# Recognition of a methyltransferase DNA-binding domain by an antibody Fv

The target is the DNA-binding domain of a 6-O-methylguanine DNA methyltransferase from the Terrabacteria group. Its site spans helices and adjoining loops, where arginines lie among aromatic side chains.

Target sequence: MDALMTFDESVYAAVRLIPRGRVATYGQIALLCGNPRASRAVGWALRRNPSPGAEIPCHRVVNREGRLAPAFAFGGPGAQRDLLEAEGVPFFADGRVDLKRCAWYGPKEGGSV

Starting Fv, heavy and light chains: VH: EVQLVESGGGLVQPGGSLRLSCAASGFTSDEDDTHWVRQAPGKGLEWVASIQPGGLLISYADSVKGRFTISADTSKNTAYLQMNSLRAEDTAVYYCARETVSLRTYWGQGTLVTVSS VL: DIQMTQSPSSLSASVGDRVTITCRASQSIVSHFAWYQQKPGKAPKLLIYSATSLQSGVPSRFSGSRSGTDFTLTISSLQPEDFATYYCQQSQSEWYTFGQGTKVEIK

Co-folded model of the target and the binder:
Amino acid sequence: MDALMTFDESVYAAVRLIPRGRVATYGQIALLCGNPRASRAVGWALRRNPSPGAEIPCHRVVNREGRLAPAFAFGGPGAQRDLLEAEGVPFFADGRVDLKRCAWYGPKEGGSV
Amino acid sequence: EVQLVESGGGLVQPGGSLRLSCAASGFTSDEDDTHWVRQAPGKGLEWVASIQPGGLLISYADSVKGRFTISADTSKNTAYLQMNSLRAEDTAVYYCARETVSLRTYWGQGTLVTVSS
Amino acid sequence: DIQMTQSPSSLSASVGDRVTITCRASQSIVSHFAWYQQKPGKAPKLLIYSATSLQSGVPSRFSGSRSGTDFTLTISSLQPEDFATYYCQQSQSEWYTFGQGTKVEIK
């Protein structure tokens, strides 16, 4: 994977795997890409996404506290929240995603030991 | 020609508050990350806070978490650092820096914050 | 977070010397690594970005290299204006971490 794929390409591949109704943290995506402390680099990769919108579900990536992107990302105030709520993602009253209920840890959840 | 200008520094008593501003000009994108970095007299560079307006992250150094808030006003091309509950160890020159997608950075001249009785 | 261990903390050198400063990251860096020069009373100046890319306007005597998690700044022939403090920095994590600095002094 690393020899044939840029870091950005590995980020997009990992994010595509996040199921509808689930979220991953930037750190979890970084871990799946083989660089567990590269969460800011994941953020840059998502910013550089050549196919914004529904093809790569970037809206399913949140920070480690469950906080959403700045209001102007994803097409305006509340856009990321609207997309996640439509998928059934649970939120706390303060606007954070309830990660204990919807965090996704990778494609091997059924294969994890 | 790009330029960053910090303002809002000054002398404040412990427990007080200040709001720093970082006004940007000449930048063609509002997608850059903004960082606040401070330097106490005779000391090294210490990162304080970052906002990734085109990315998806806001982050703080442990030493300021809960007391400082970074924000940005894209319409004014200005970033802010709200500093509350100031302590003597917060005394430093505060720089803003902008990081572009090419990973180049641009820095302001700094603004001095002195926290003293 | 990613720890940045810079060495040496200071060194003395003469004009014309080859100077090498090392920074070790506690984990792998993709490309978000930089070197800065800072003179007293001035803001830091970017020298090297993306680990090895020379910033515009920086003399070619400065170069950056990497081997695994070890990053090196080299000044091939030290000039009078190069006496300064140098910092390494990573920006790939949530933290924008600097090394502790290397002061290069005239001998």
């Amino acid at each position: 994977m690393d020899a044939l794929m840029t870091f950005d390409e590995s980020v997009y591949a990992a994010v595509r795997l996040i199921p509808r109704g689930r979220v991953a943290t930037y750190g979890q995506i970084a871990l799946l890409c083989g660089n567990p402390r590269a969460s800011r680099a994941v953020g840059w990769a998502l910013r550089r996404n050549p196919s914004p919108g529904a093809e790569i579900p970037c809206h399913r990536v949140v920070n480690r506290e469950g906080r959403l992107a700045p209001a102007f990302a994803f097409g305006g105030p509340g856009a990321q929240r609207d997309l996640l709520e439509a998928e059934g993602v649970p939120f706390f009253a303060d606007g954070r995603v309830d990660l204990k209920r919807c965090a996704w840890y990778g494609p091997k959840e059924g294969g994890s030991v | 020609e790009v330029q960053l200008v910090e303002s809002g520094g000054g002398l404040v008593q412990p427990g007080g508050s200040l709001r720093l501003s970082c006004a940007a000009s000449g930048f063609t994108s509002d997608e850059d990350d903004t960082h606040w970095v401070r330097q106490a007299p005779g000391k090294g560079l210490e990162w304080v806070a970052s906002i990734q307006p085109g990315g998806l992250l806001i982050s703080y150094a442990d030493s300021v978490k809960g007391r400082f808030t970074i924000s940005a006003d894209t319409s004014k091309n200005t970033a802010y650092l709200q500093m509350n509950s100031l302590r003597a160890e917060d005394t430093a020159v505060y720089y803003c820096a902008r990081e572009t997608v090419s990973l180049r950075t641009y820095w302001g001249q700094g603004t001095l914050v002195t926290v003293s009785s | 977070d990613i720890q940045m261990t810079q060495s040496p903390s200071s060194l003395s050198a003469s004009v014309g010397d080859r100077v090498t400063i090392t920074c070790r990251a506690s984990q792998s860096i993709v490309s978000h690594f930089a070197w800065y020069q800072q003179k007293p009373g001035k803001a830091p100046k970017l020298l090297i970005y993306s680990a090895t890319s020379l910033q515009s306007g920086v003399p070619s005597r400065f170069s950056g290299s990497r081997s695994g998690t070890d990053f090196t700044l080299t000044i091939s022939s030290l000039q009078p204006e190069d006496f300064a403090t140098y910092y390494c920095q990573q920006s790939q994590s949530e933290w924008y971490t600097f090394g502790q600095g290397t002061k290069v002094e005239i001998k």

All structures and outcomes described here are model predictions, and none comes from an experiment. Numbering is sequential along each chain, and antibody residues are labelled heavy or light. Each round mutates the template, the best design so far, and is judged against it.

## CDR-L3 and the surface around target Trp44

In round 1, light Glu94Gln is predicted to diminish binding. The glutamate, in CDR-L3, forms a salt bridge with target Arg64 and a backbone hydrogen bond to target Arg40. The variant has no reliable pose, but glutamine is nearly the same size, so the missing charge is the likely cause.

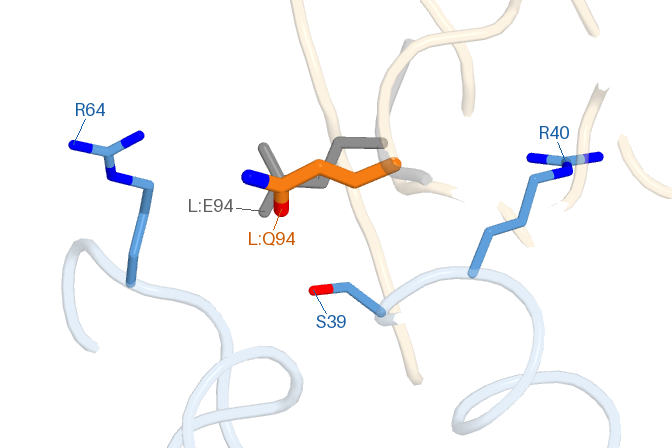
Light Glu94Gln, with the old side chain in gray, the new one in orange, and target Ser39, Arg40 and Arg64 in blue. Only one of the repeated predictions is pictured each time, with dashes for its possible hydrogen bonds; a bond that most other predictions lack is treated as absent in the text.

Heavy Glu99Tyr underperforms in silico in round 2. This CDR-H3 glutamate rests against target Trp44. A tyrosine could in principle stack on that indole, but no dependable complex emerges.

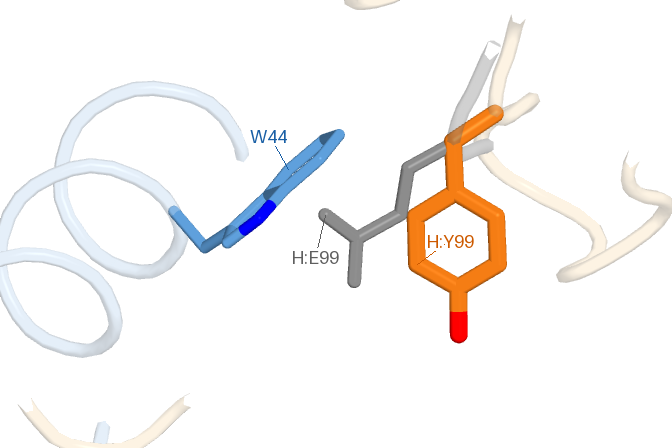
Heavy Glu99Tyr, overlaid on the template's pose beside target Trp44.

Round 3 brings heavy Glu99Phe, which is predicted to be deleterious. Its placement against target Trp44 is uncertain. Since phenylalanine lacks tyrosine's hydroxyl, that group alone is unlikely to explain the previous result.

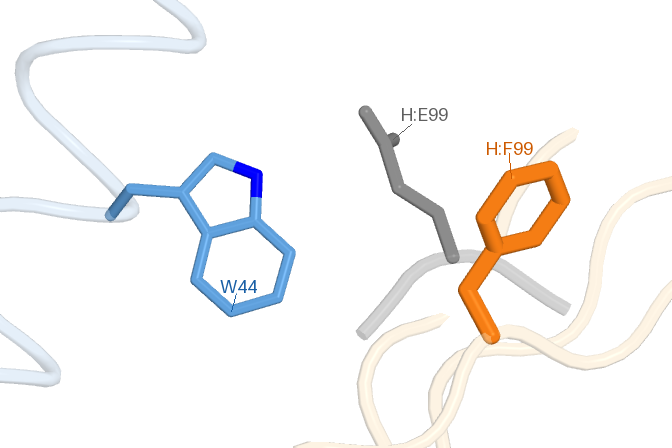
Heavy Glu99Phe, superimposed on the template's pose with target Trp44.

In round 4, heavy Glu31Arg and light Ser93Glu together are predicted to diminish binding. Heavy Glu31, in CDR-H1, forms a salt bridge with target Arg47, while light Ser93 makes a backbone hydrogen bond to target Arg40. Reversing the heavy-chain charge could create repulsion, but the pose is unresolved and either mutation may be responsible.

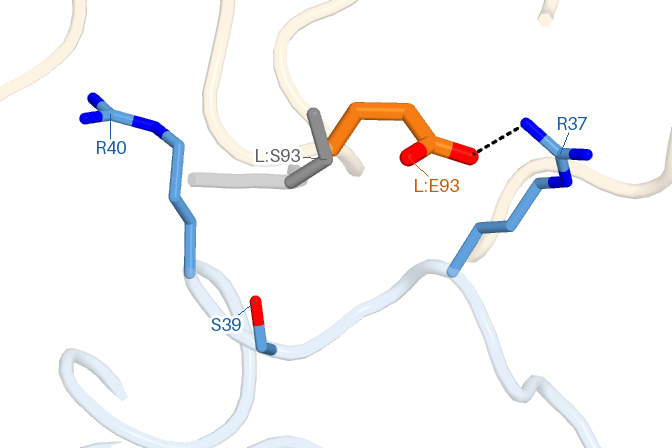
Light Ser93Glu near target Arg37, Ser39 and Arg40.

Heavy Glu99Met, in round 5, underperforms in silico. A flexible hydrophobic chain replaces the glutamate beside target Trp44, and again no clear pose results. The loss of the carboxylate, common to these replacements, may matter more than their shape.

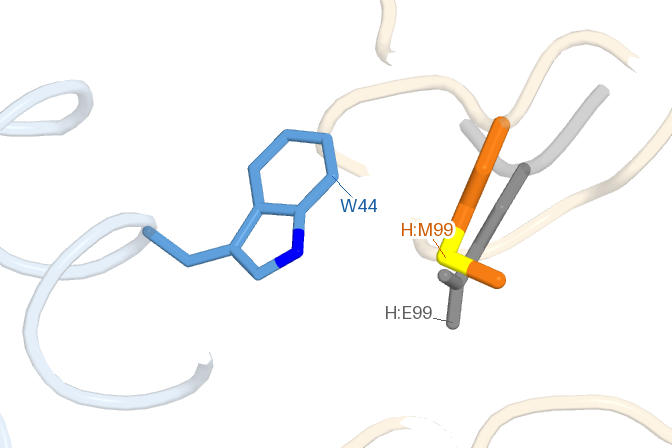
Heavy Glu99Met beside target Trp44.

In round 6, light Gln92Phe is predicted to boost binding and enters the template. The glutamine touches target Ala38 and forms main-chain hydrogen bonds with target Arg40 and Ala41. Phenylalanine instead nestles among target Phe7, Asn35, Ala38 and Ala41, a largely nonpolar patch that plausibly suits a ring better than an amide.

The surrounding interface also shifts. Heavy Leu103 reaches target Trp44, and light Ser93 replaces light Gln27 against target Arg37. Target Arg40 loses its contact with heavy Leu57 and its backbone hydrogen bond with light Ser91.

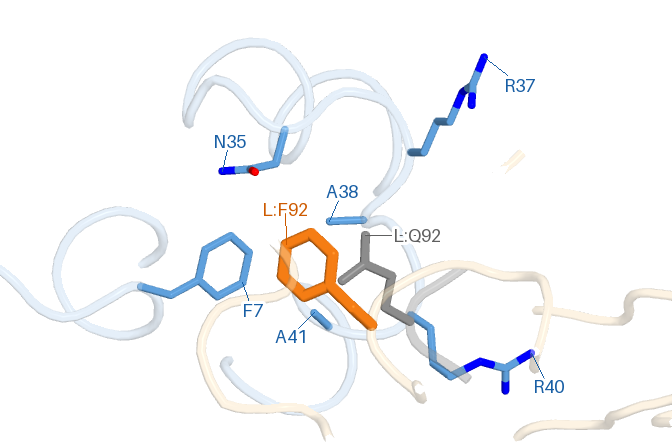
Light Gln92Phe among target Phe7, Asn35, Arg37, Ala38, Arg40 and Ala41.

## Along the target's central helix

Round 7 introduces heavy Leu103Ile, which is predicted to be strongly deleterious. The CDR-H3 leucine lies against target Trp44, whereas its isomer yields no trustworthy pose. Moving the branch closer to the backbone may spoil that fit or alter the loop.

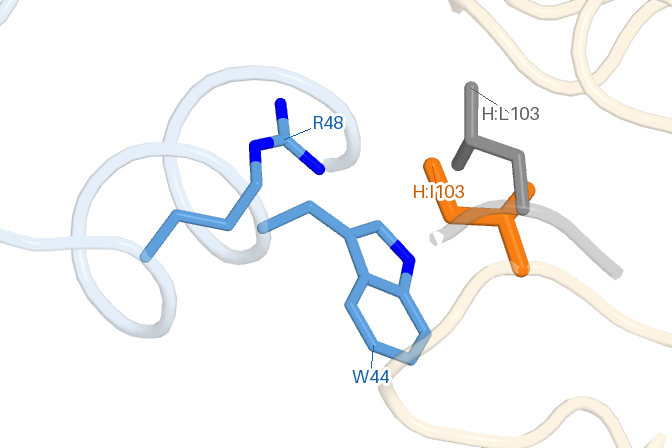
Heavy Leu103Ile with target Trp44 and Arg48.

Heavy Ser50Pro underperforms in silico in round 8. The CDR-H2 serine only grazes target Arg40, and the variant cannot be placed reliably, so contacts explain little. Proline may distort the backbone supporting the loop.

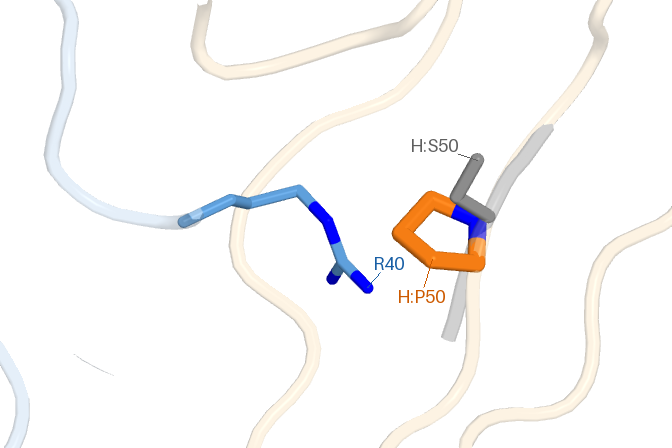
Heavy Ser50Pro near target Arg40.

Round 9 pairs heavy Leu56Ile with light Phe92Tyr and is predicted to diminish binding sharply. Heavy Leu56, in CDR-H2, lies along the target loop from Arg67 to Pro70 and makes a backbone hydrogen bond to target Asn63. Light Phe92 occupies the patch beside target Phe7. Altered branching or a hydroxyl in nonpolar surroundings could each be costly, but the variant has no settled pose and their effects cannot be separated.

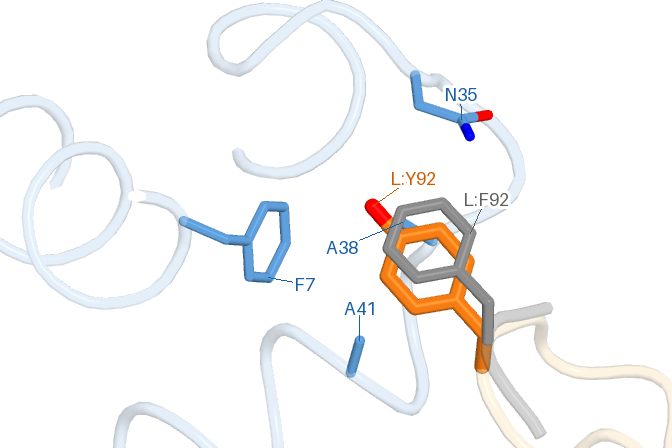
Light Phe92Tyr with target Phe7, Asn35, Ala38 and Ala41.

In round 10, heavy His35Trp with light His32Asn is predicted to be deleterious. The heavy-chain histidine skims target Arg40, and the light-chain one sits against target Ala41. Crowding by tryptophan or lost packing with asparagine is possible, though the uncertain pose confirms neither.

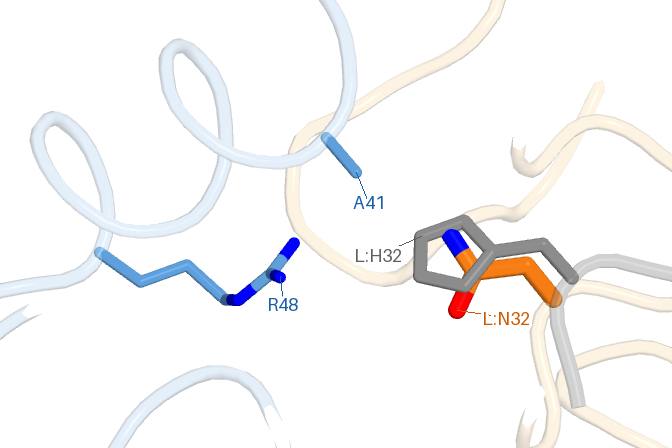
Light His32Asn near target Ala41 and Arg48.

Heavy Glu99Trp underperforms by a wide margin in silico in round 11. The glutamate still meets target Trp44 in the template, while tryptophan gives no credible complex. Together with tyrosine, phenylalanine and methionine, this suggests a position that prefers an acid to hydrophobic bulk.

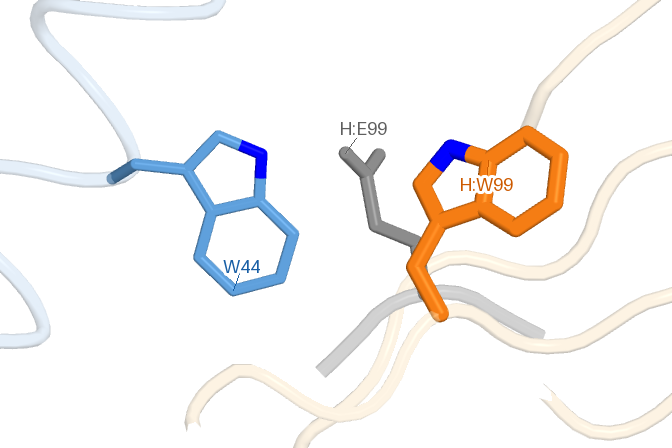
Heavy Glu99Trp, laid onto the template's pose beside target Trp44.

## Target Arg37 to Trp44 and the N-terminal edge

In round 12, light Glu94Asp is predicted to be beneficial and is carried forward. In this template the glutamate offers only a backbone hydrogen bond to target Arg40. Aspartate keeps it, adds a main-chain hydrogen bond with target Arg37, and fits against target Ala38 and Ser39. Its side chain also hydrogen-bonds to the backbone of target Ser39 and Arg40.

The shorter acid seems well placed to cap the start of the helix, where backbone NH groups need partners. Elsewhere, heavy Gln52 gains contact with target Arg40, and light Ser93 leaves target Arg37.

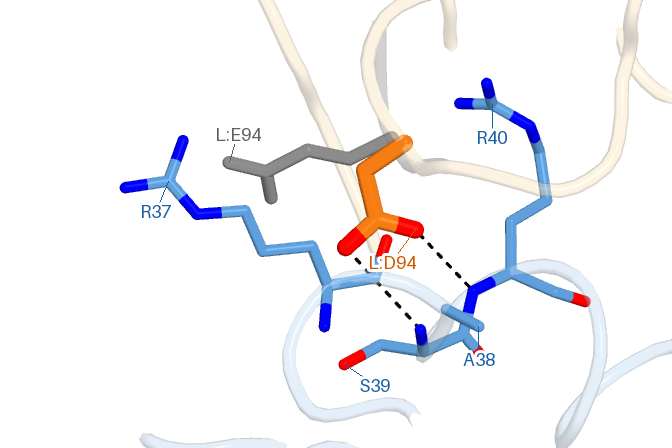
Light Glu94Asp beside target Arg37, Ala38, Ser39 and Arg40.

Light Val30Tyr, in round 13, outperforms the template in silico and is retained. The CDR-L1 valine scarcely reaches target Ala3 and Phe7, whereas tyrosine lies against target Thr6 and Phe7. The longer side chain probably closes a gap at this edge. Light Asp94 also gains packing with target Arg37, while light His32 loses it with target Ala41.

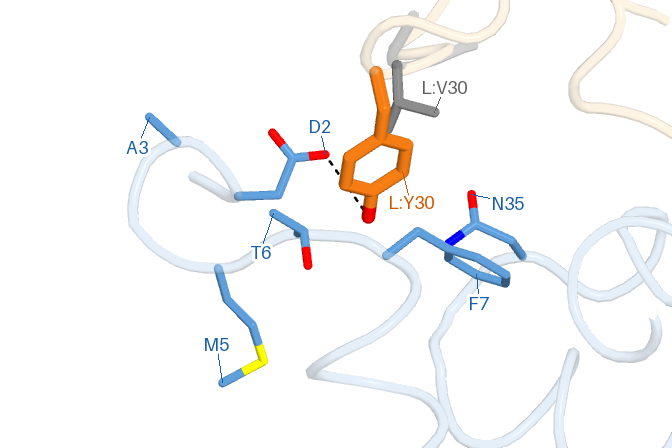
Light Val30Tyr near target Ala3, Met5, Thr6, Phe7 and Asn35.

For round 14, heavy Thr100Val is predicted to be neutral, and the template keeps threonine. Both side chains only brush target Trp44. A salt bridge appears between heavy Glu99 and target Arg40, perhaps offset by the loss of that arginine's hydrogen bonds with heavy Ser59 and the light Asp94 backbone.

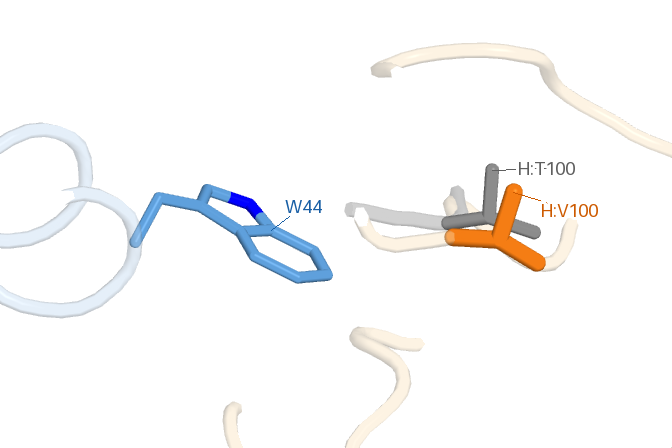
Heavy Thr100Val near target Trp44.

Light Tyr30Phe performs on a par with the template in silico in round 15, so tyrosine stays. Phenylalanine preserves the contacts with target Thr6 and Phe7, although light Asp94 loses its packing against target Arg37. The ring appears to matter more than the hydroxyl.

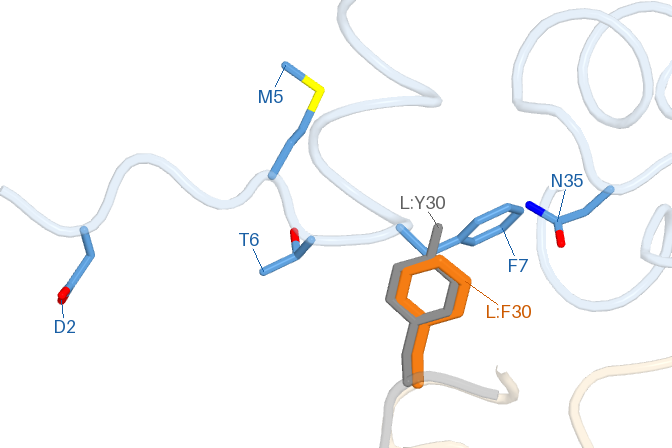
Light Tyr30Phe with target Asp2, Met5, Thr6, Phe7 and Asn35.

## CDR-H1, CDR-H2 and the target loop from Asn63 to Phe72

In round 16, heavy Leu56Tyr with light Asp94Trp is predicted to be strongly deleterious. The leucine fits among target Tyr26, Asn63 and Arg67 to Pro70, and the aspartate bonds to the start of the target helix. No convincing pose remains. Tyrosine may overfill its niche, and tryptophan cannot accept hydrogen bonds as a carboxylate does, but neither mutation is tested alone.

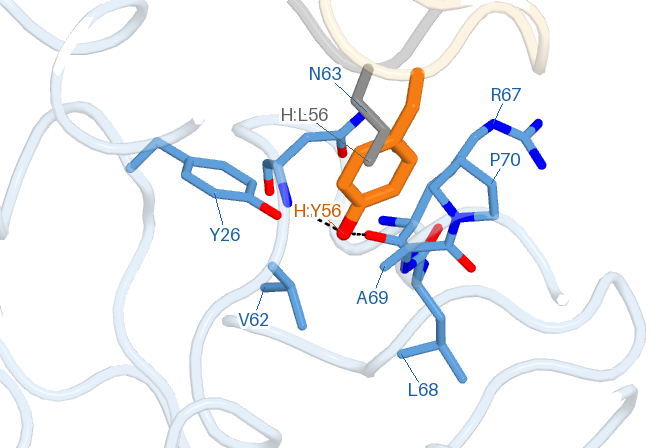
Heavy Leu56Tyr among target Tyr26, Val62, Asn63 and Arg67 to Pro70.

Round 17 combines heavy Glu31Arg with heavy Gln52Gly, and the pair is predicted to boost binding and joins the template. Heavy Glu31 by now lacks its salt bridge, making a backbone hydrogen bond to target Arg47 and touching target Phe72. Arginine keeps these contacts and adds hydrogen bonds to the backbone of both residues.

Heavy Gln52 leans on target Arg40 and bonds to its backbone, whereas glycine hardly reaches it. Heavy Pro53 gains contact with target Arg47, while light Asp94 gives up its packing with target Arg37 and its own backbone's bond to target Arg40. Glycine may leave CDR-H2 room to settle, but neither mutation can take the credit alone. In round 4, the same arginine has a different partner mutation and template, and either could explain the opposite outcome.

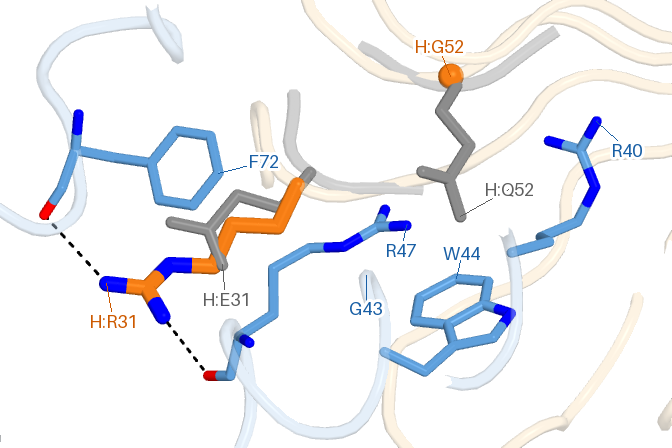
Heavy Glu31Arg and heavy Gln52Gly with target Arg40, Gly43, Trp44, Arg47 and Phe72.

## The interface as a whole

The best design of the series carries heavy Glu31Arg and Gln52Gly with light Val30Tyr, Gln92Phe and Glu94Asp. It far outperforms the starting Fv in silico, and its interface is predicted with confidence.

Final sequence: VH: EVQLVESGGGLVQPGGSLRLSCAASGFTSDRDDTHWVRQAPGKGLEWVASIGPGGLLISYADSVKGRFTISADTSKNTAYLQMNSLRAEDTAVYYCARETVSLRTYWGQGTLVTVSS VL: DIQMTQSPSSLSASVGDRVTITCRASQSIYSHFAWYQQKPGKAPKLLIYSATSLQSGVPSRFSGSRSGTDFTLTISSLQPEDFATYYCQQSFSDWYTFGQGTKVEIK

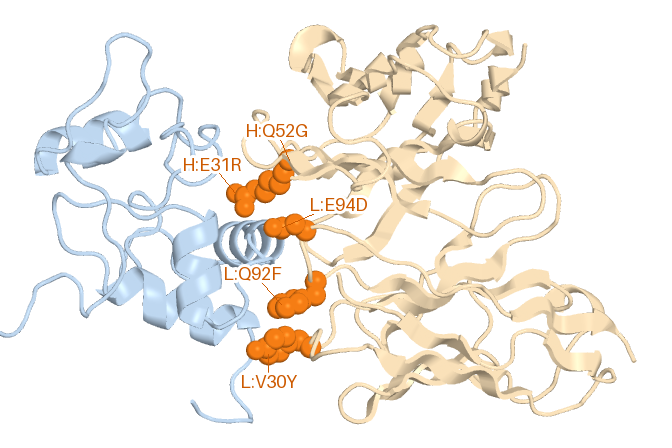
The final complex, with the target in pale blue, the Fv in pale orange and the side chains that differ from the start as orange spheres.

On the light chain, the predictions favor aromatic rings around target Phe7: phenylalanine at position 92, and tyrosine or phenylalanine at position 30. At light position 94 they favor a short acid that can bond to the backbone of target Ser39 and Arg40.

On the heavy chain, they favor keeping Glu99 and Leu103 against target Trp44, while position 100 accepts threonine or valine. Heavy Leu56 stays between target Tyr26 and the nearby loop, and heavy Arg31 and Gly52 are favored as a pair. The modelled interface also includes heavy Asp33, salt-bridged to target Arg40 and Arg47, and heavy Val101 against target Trp44, although neither is varied.

The predictions argue against aromatics or methionine at heavy 99, isoleucine at heavy 103, proline at heavy 50 and removing the charge at light 94. They also caution against replacing heavy Leu56, heavy His35, light His32, light Phe92 or light Ser93, but that evidence comes only from paired mutations.